The target was a DUF1653 domain-containing protein from Eubacterium sp., possibly a single domain of it: MRPVPGEFYRHFKNKDYQVLAIAKHSETKEELVIYQALYGDFGIYARPLDMFTSEVDHVKYPEVKQKMRFMKIERADLVKDVPVSNVPVSKVDNAEVDSQWADSRILEYLDADTYSEKLEVMQKYRDKLDSKLIDAVAGSLDLVVDPEKLDESYNYIISHLKTNIKYDTTRLR

The site lay mainly on its helices, where aromatic and aliphatic side chains were bordered by acidic ones, and extended onto nearby strands and loops. The starting design, and first baseline, was a 65-residue minibinder with two helices: NSDREERRRRERRQLLRLMPILQQWFRDHLREMERQGASPEEIERVTASYFRVMRRVRRKLARLQ

Predicted structure:
């Protein structure tokens, strides 16, 4: 169900919000629900539409009866005496947050501007391979690999990168 | 039509292929955060991080025009 601006929603942890807008991210084109907390400092938040409209994990929260993570409510259902929170925003290292979801190795690979630099990154992580890194790098190069065969896939990626370095230095005769 | 132009096209295609992979990782991570009961503030920090990373990718794409 698509939220409509102006609607009120209750999160399953018993916190209330008002939807302000549905935005499209200008770079990724993903739809975001923009909503405001009706408690504390009345913060404004953004969440992808599919995550806003998702269901509660009742295995983890068996006592929660609410089906949706955010349930539409009427204005009359709002909690009226929500105290204002002055909790300061913690200073958080952006790199630490980035690595929570992305993987610091793929971000290092992304920052490499040449095939030679990309090769160096992959060689740096030779002893710390996993299927996630292999799958992402191979996918970006349009290579078909078995990410569970780490050594074989790594060697294929390395060979591919080395071939492309040759293109960067000289034209084939 | 130079070899430099073809190399730039290859680099652009790699970045374009990487974007949906990053998008999927972000969505998977958000689902896990929701499952673990992450606060709206924690969700917003990760969401802002995602858009910073994607802006980084877009800036690299612009340099390869």
């Amino acid at each position: 169900m698509r939220p409509v601006p102006g609607e009120f929603y209750r999160h399953f942890k018993n916190k209330d919000y008002q939807v302000l807008a549905i935005a499209k991210h200008s770079e990724t084109k993903e739809e975001l629900v923009i909503y405001q907390a009706l408690y504390g400092d009345f913060g404004i938040y953004a969440r992808p539409l599919d995550m806003f409209t998702s269901e509660v994990d009742h295995v983890k929260y068996p006592e929660v009866k609410q089906k949706m993570r955010f349930m539409k409510i009427e204005r009359a259902d709002l909690v009226k005496d929500v105290p204002v929170s002055n909790v300061p925003v913690s200073k958080v290292d952006n790199a630490e947050v980035d690595s929570q979801w992305a993987d610091s190795r793929i971000l290092e690979y992304l920052d490499a501007d040449t095939y030679s630099e990309k090769l160096e990154v992959m060689q740096k992580y030779r002893d710390k391979l996993d299927s996630k890194l292999i799958d992402a790098v191979a996918g970006s190069l349009d290579l078909v690999v078995d990410p569970e065969k780490l050594d074989e896939s790594y060697n294929y990626i390395i060979s591919h990168l080395k071939t492309n370095i040759k293109y960067d230095t000289t034209r084939l005769r | 039509n130079s070899d430099r132009e073809e190399r730039r096209r290859r680099e652009r295609r790699q970045l374009l292929r990487l974007m949906p992979i990053l998008q999927q990782w972000f969505r998977d991570h958000l689902r896990e955060m929701e499952r673990q009961g992450a606060s709206p503030e924690e969700i917003e920090r990760v969401t802002a991080s995602y858009f910073r990373v994607m802006r980084r990718v877009r800036r690299k794409l612009a340099r390869l025009q």

All structures and outcomes here were predicted, and none came from a binding measurement.

The first design made two changes in the binder's second helix, S49->Y and V53->L, and came out far behind in the prediction. S49 had hydrogen-bonded to target D98 and W101, whereas tyrosine only rested against W101 and A102. Leucine kept the valine's partners, target W101 and L107. Binder H29 also lost its bond to the backbone of target Q100, so the added bulk may have disturbed a closely fitted polar network.

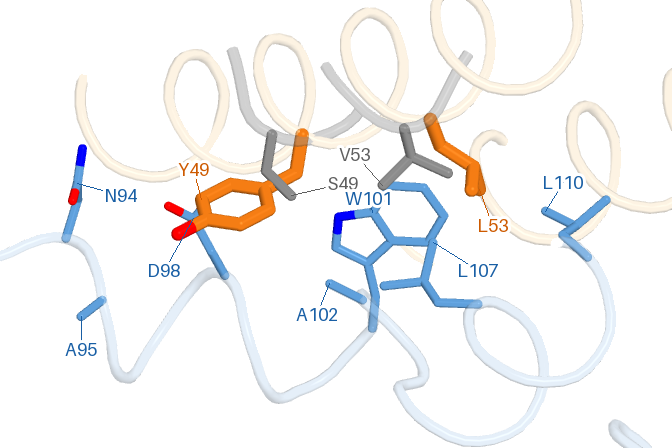
S49->Y and V53->L near target D98, W101 and L107, with old side chains gray, new ones orange and target residues blue. Here and below, any dashes link polar atoms that lie close in one sampled model; only those that persist from model to model count as bonds in the text.

With R35->F in the first helix and F51->E in the second, the modelled interaction stayed about as strong, and the baseline was kept. R35 had formed a salt bridge with target D57, and F51 had lain against target H25, T28 and L32. Neither replacement found a steady partner, which suggested that those contacts contributed little.

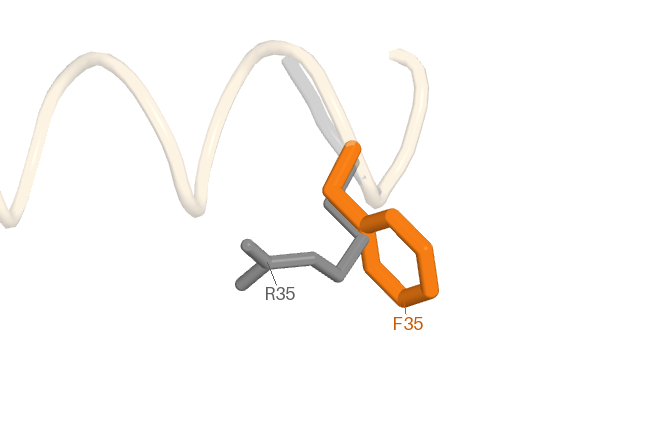
R35->F, with the old binder laid onto the new pose and no target residue near enough to draw.

Q14->K and Q36->M, both in the first helix, made the modelled interaction much weaker. Lysine kept the hydrogen bond to target Y115 but lost contact with S140, and binder E11 lost its salt bridge to target K118. Position 36, formerly marginal, gained a backbone hydrogen bond to target Y61. A positive charge near target K118 may have been unfavorable, though the methionine could not be excluded as a cause.

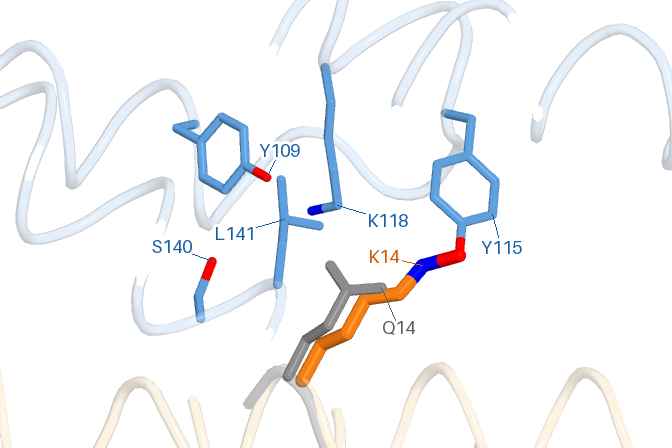
Q14->K beside target Y115, K118, S140 and L141.

A design carrying R17->A and R45->A, one in each helix, fell behind in the prediction. R17 had touched target S140 and paired with D142, while R45 had leaned on target V92. The alanines only grazed the surface, probably because a methyl group offered neither the reach nor the charge of arginine.

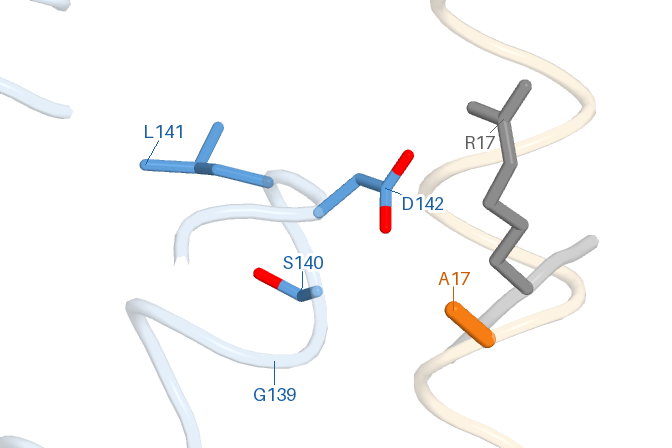
R17->A next to target G139, S140, L141 and D142.

Next came L22->K in the first helix and R63->Y near the end of the second, which finished far behind in the prediction. In the baseline, L22 had sat against target W101 and R63 had paired with target D113. The variant could not be placed reliably, so its contacts were unknown. Putting a charge into a hydrophobic patch was one plausible cost, and removing the salt bridge another.

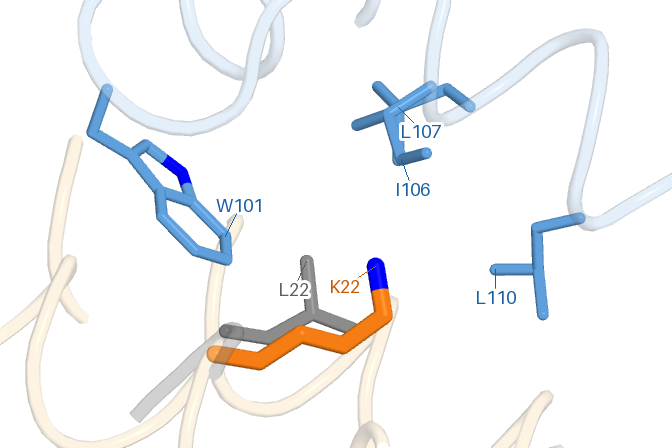
L22->K, with the variant laid onto the earlier pose, near target W101, I106, L107 and L110.

Combining R27->F in the first helix with V53->G in the second greatly weakened the modelled interaction. The binder took a different pose, with F27 against target P5, G6 and L20, where the arginine had instead paired with target E30. Glycine kept none of the valine's packing with target W101 and L107, and its flexibility may also have destabilized the helix.

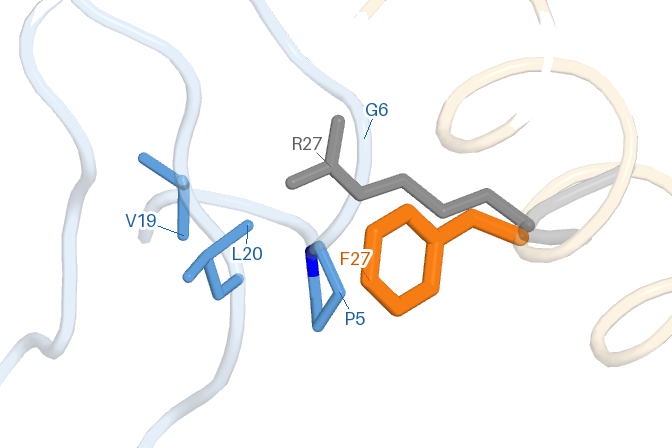
R27->F near target P5, G6 and L20, with the old binder laid onto the new pose.

The conservative first-helix changes E11->D and F26->Y left the prediction about level and were not adopted. The shorter aspartate lost the salt bridge to target K118 and only brushed Y115. Tyrosine let go of target P48 but stayed on W101, perhaps the more useful partner for an aromatic ring here.

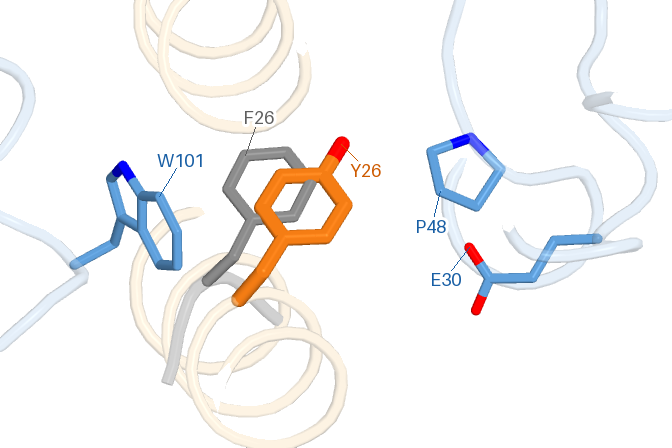
F26->Y with target E30, P48 and W101.

F51->A and R58->D, in the second helix, also made little difference to the modelled interaction, so the baseline stood. Alanine gave up the ring's contacts with target H25, T28 and L32. In a shifted pose, position 58 exchanged a hydrogen bond to the backbone of target E27 for a salt bridge with target R75. The ring at 51 again looked dispensable, although the new charge pair could have offset a loss.

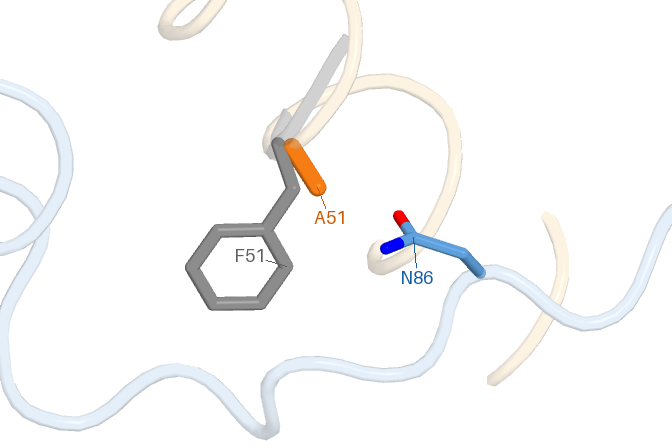
F51->A near target N86, with the old binder laid onto the new pose.

On the same helix, R55->L and V57->I roughly tied with the baseline in the prediction and were set aside. Leucine touched target E27 as the arginine had, and isoleucine took over the valine's contact with target L110. Keeping the same partners was consistent with the unchanged result.

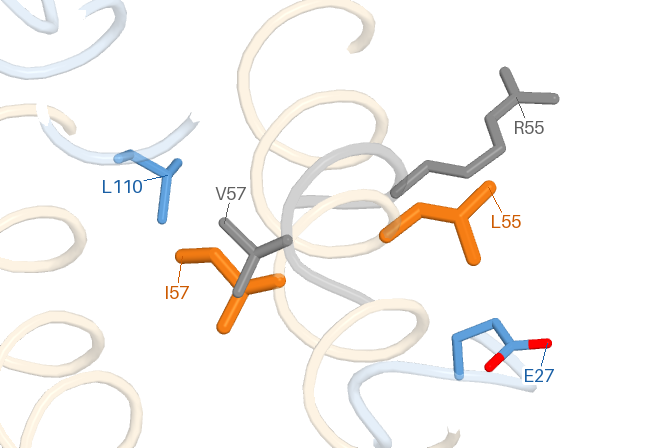
R55->L and V57->I with target E27 and L110.

The modelled interaction became much weaker with Y50->A and R56->L, also in the second helix. Y50 had contacted target T28, E30 and W101, hydrogen-bonding to E30, and alanine retained only W101. Leucine replaced the salt bridge to target D111 with nonpolar contacts to V92 and L110, and the binder shifted. The new packing apparently did not make up for the missing ring, the missing charge or both.

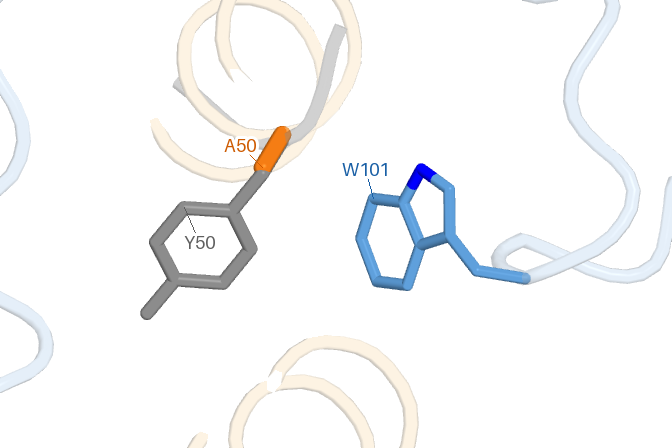
Y50->A beside target W101, with the old binder laid onto the new pose.

W25->E in the first helix, paired with R56->N in the second, came out far behind in the prediction. The broad tryptophan ring had spanned target A102, I106, K132 and A136. In a shifted pose, glutamate paired with target K132 and bonded to the backbone of D103, but also sat near that residue's negative charge. Asparagine lost the bridge to target D111. Lost hydrophobic packing and poorer charge matching probably both contributed.

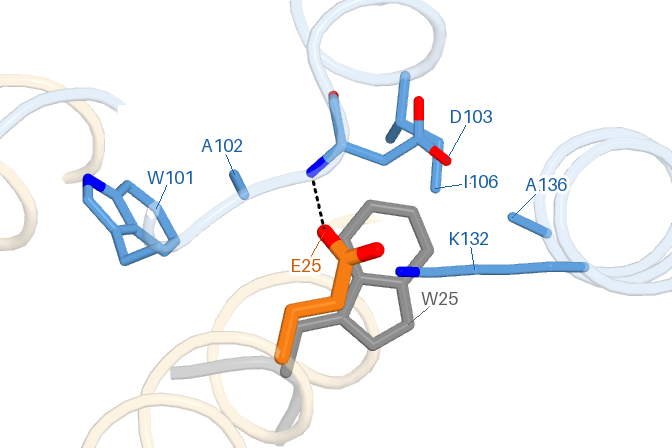
W25->E among target A102, D103, I106, K132 and A136.

Two first-helix changes, R10->Q and Q14->E, made the modelled interaction stronger, and this design became the baseline. Where R10 had rested on target Y167, glutamine hydrogen-bonded to target Y115 and N164. E14 kept the old contacts with target Y115, S140 and L141 and added a backbone hydrogen bond to S140. Farther away, binder R56 gained a salt bridge to target D98. The new bonds may have helped, as may less positive charge near target K118, but neither change was tested alone.

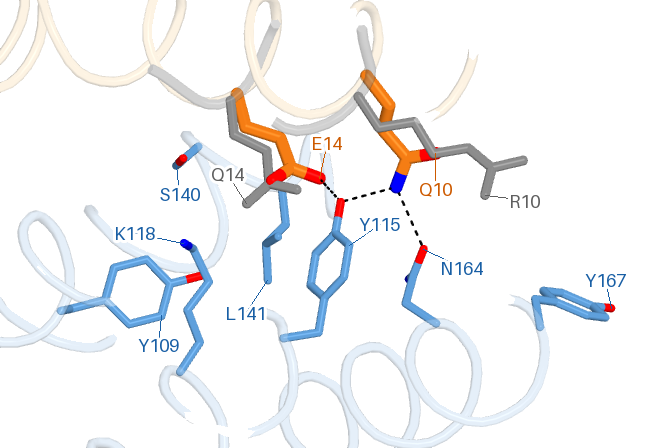
R10->Q and Q14->E with target Y115, K118, S140, N164 and Y167.

Built on that baseline, a design with Q10->V in the first helix and V57->F in the second came out ahead in the prediction and was carried forward. Valine gave up the glutamine's hydrogen bonds and scarcely reached target Y115, while phenylalanine stayed on target L110. As the pose shifted, binder R7 traded its bridge with target D168 for a hydrogen bond to Y115, binder L18 moved from target L110 to A136, and binder L22 reached target I106. The larger ring may have encouraged a better hydrophobic fit, though its effect was not separable from the valine's.

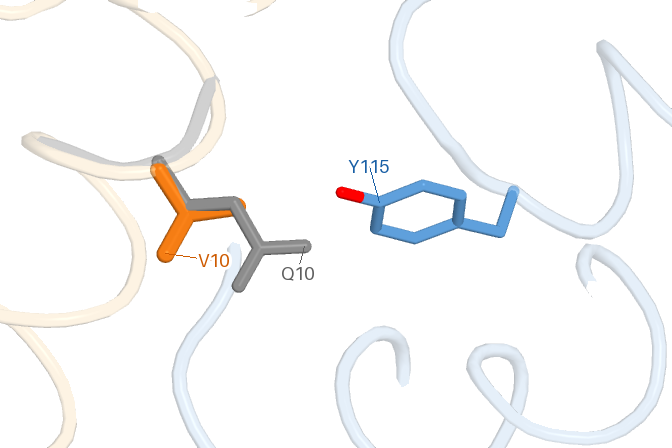
Q10->V near target Y115, with the old binder laid onto the new pose.

Against this new baseline, R27->Q in the first helix and R52->F in the second weakened the modelled interaction sharply. R27 had by now lain against target F42, and R52 had hydrogen-bonded to target N94 and paired with D98. Neither replacement held a contact, the pose moved, and binder S49 lost its own bond to target D98. Disruption of this polar cluster was a likely cause.

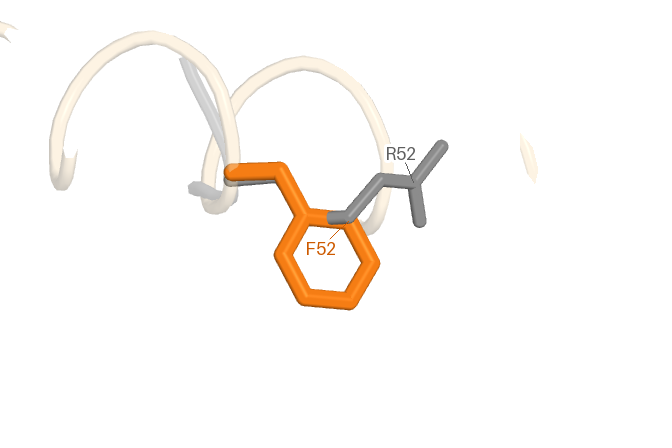
R52->F, with the old binder laid onto the new pose and no target residue within drawing range.

E34->V in the first helix and R63->I in the second put the design far behind in the prediction. Valine touched target F42, whereas the glutamate had no steady partner in this baseline. Isoleucine lost the salt bridge to target D113, and in the shifted pose binder R7 and L22 parted from target Y115 and I106, respectively. The charge pair may have helped position the end of the helix.

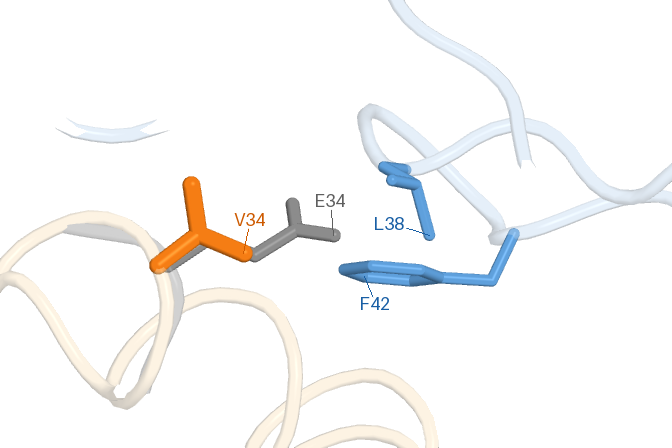
E34->V near target L38 and F42, with the old binder laid onto the new pose.

Placing a lysine in each helix, through R31->K and E41->K, left the modelled interaction essentially unchanged, and the baseline remained. Position 31 had no steady target contact before or after, and position 41 lost its contact with target V87. Although the pose shifted, both positions seemed peripheral.

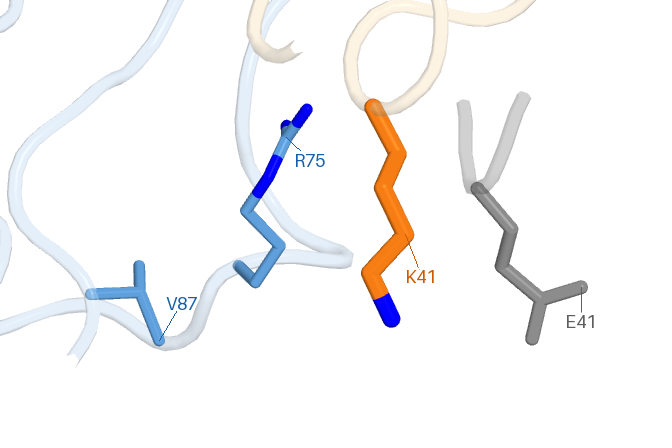
E41->K with target R75 and V87.

The design with E14->T in the first helix and R45->F in the second trailed far behind in the prediction. Threonine touched target Y109 and S140 but lacked the glutamate's hydrogen bonds to Y115 and S140. Phenylalanine lost the arginine's contact with target V92 and only skimmed V97. The binder shifted, and its R7 and R17 also lost hydrogen bonds to target Y115 and S140, respectively. Threonine was perhaps too short to support that network, though the change at 45 may have shared the cost.

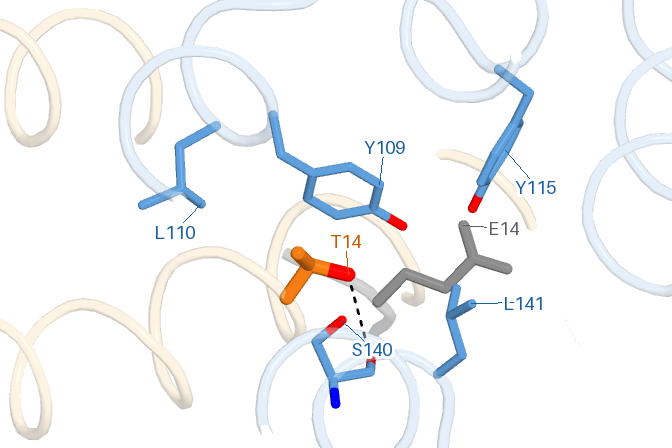
E14->T among target Y109, Y115, S140 and L141.

The best design overall carried R10->V, Q14->E and V57->F relative to the start, came out ahead of it in the prediction, and had a confidently modelled interface: NSDREERRRVERRELLRLMPILQQWFRDHLREMERQGASPEEIERVTASYFRVMRRFRRKLARLQ

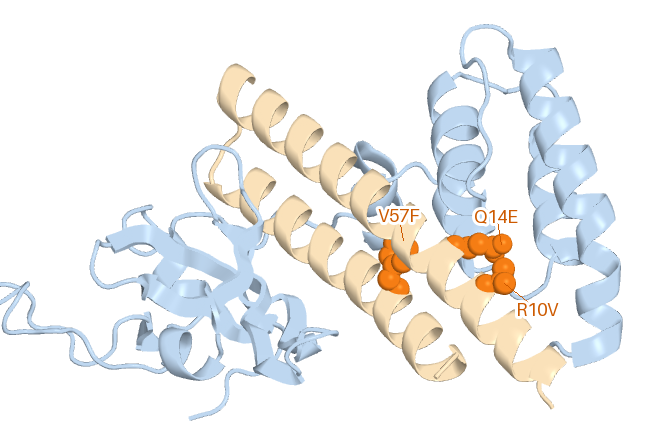
The whole final complex, with the target pale blue, the binder pale orange and the side chains that differ from the start as orange spheres.

Taken together, the predictions favored a hydrophobic center with matched polar groups around it, although changes always came in pairs and individual roles remained inferences. In the center they favored a large aromatic at binder 25 over target A102, I106, K132 and A136, with aliphatic side chains at binder 18, 21 and 22 alongside. Binder F26, Y50 and a compact V53 gathered around target W101, and a hydrophobic residue at binder 57, phenylalanine in the best design, met target L110.

Around that center, they favored glutamate at binder 14 for target Y115 and S140, a long arginine at binder 17 beside target S140 and D142, and a small hydrogen-bonding serine at binder 49 for target D98 and W101. The binder's basic R52, R56, K60 and R63 matched the acidic row of target D98, D111 and D113. Binder positions 11, 31, 35, 41, 51, 55 and 58 tolerated the replacements tried, and position 10 did not need hydrogen bonds. The predictions disfavored designs that put charge at binder 22 or 25, lysine or threonine at 14, extra bulk at 49 and 53, alanine at 50 or glycine at 53, as well as those that removed the arginines at 17, 27, 45, 52, 56 or 63.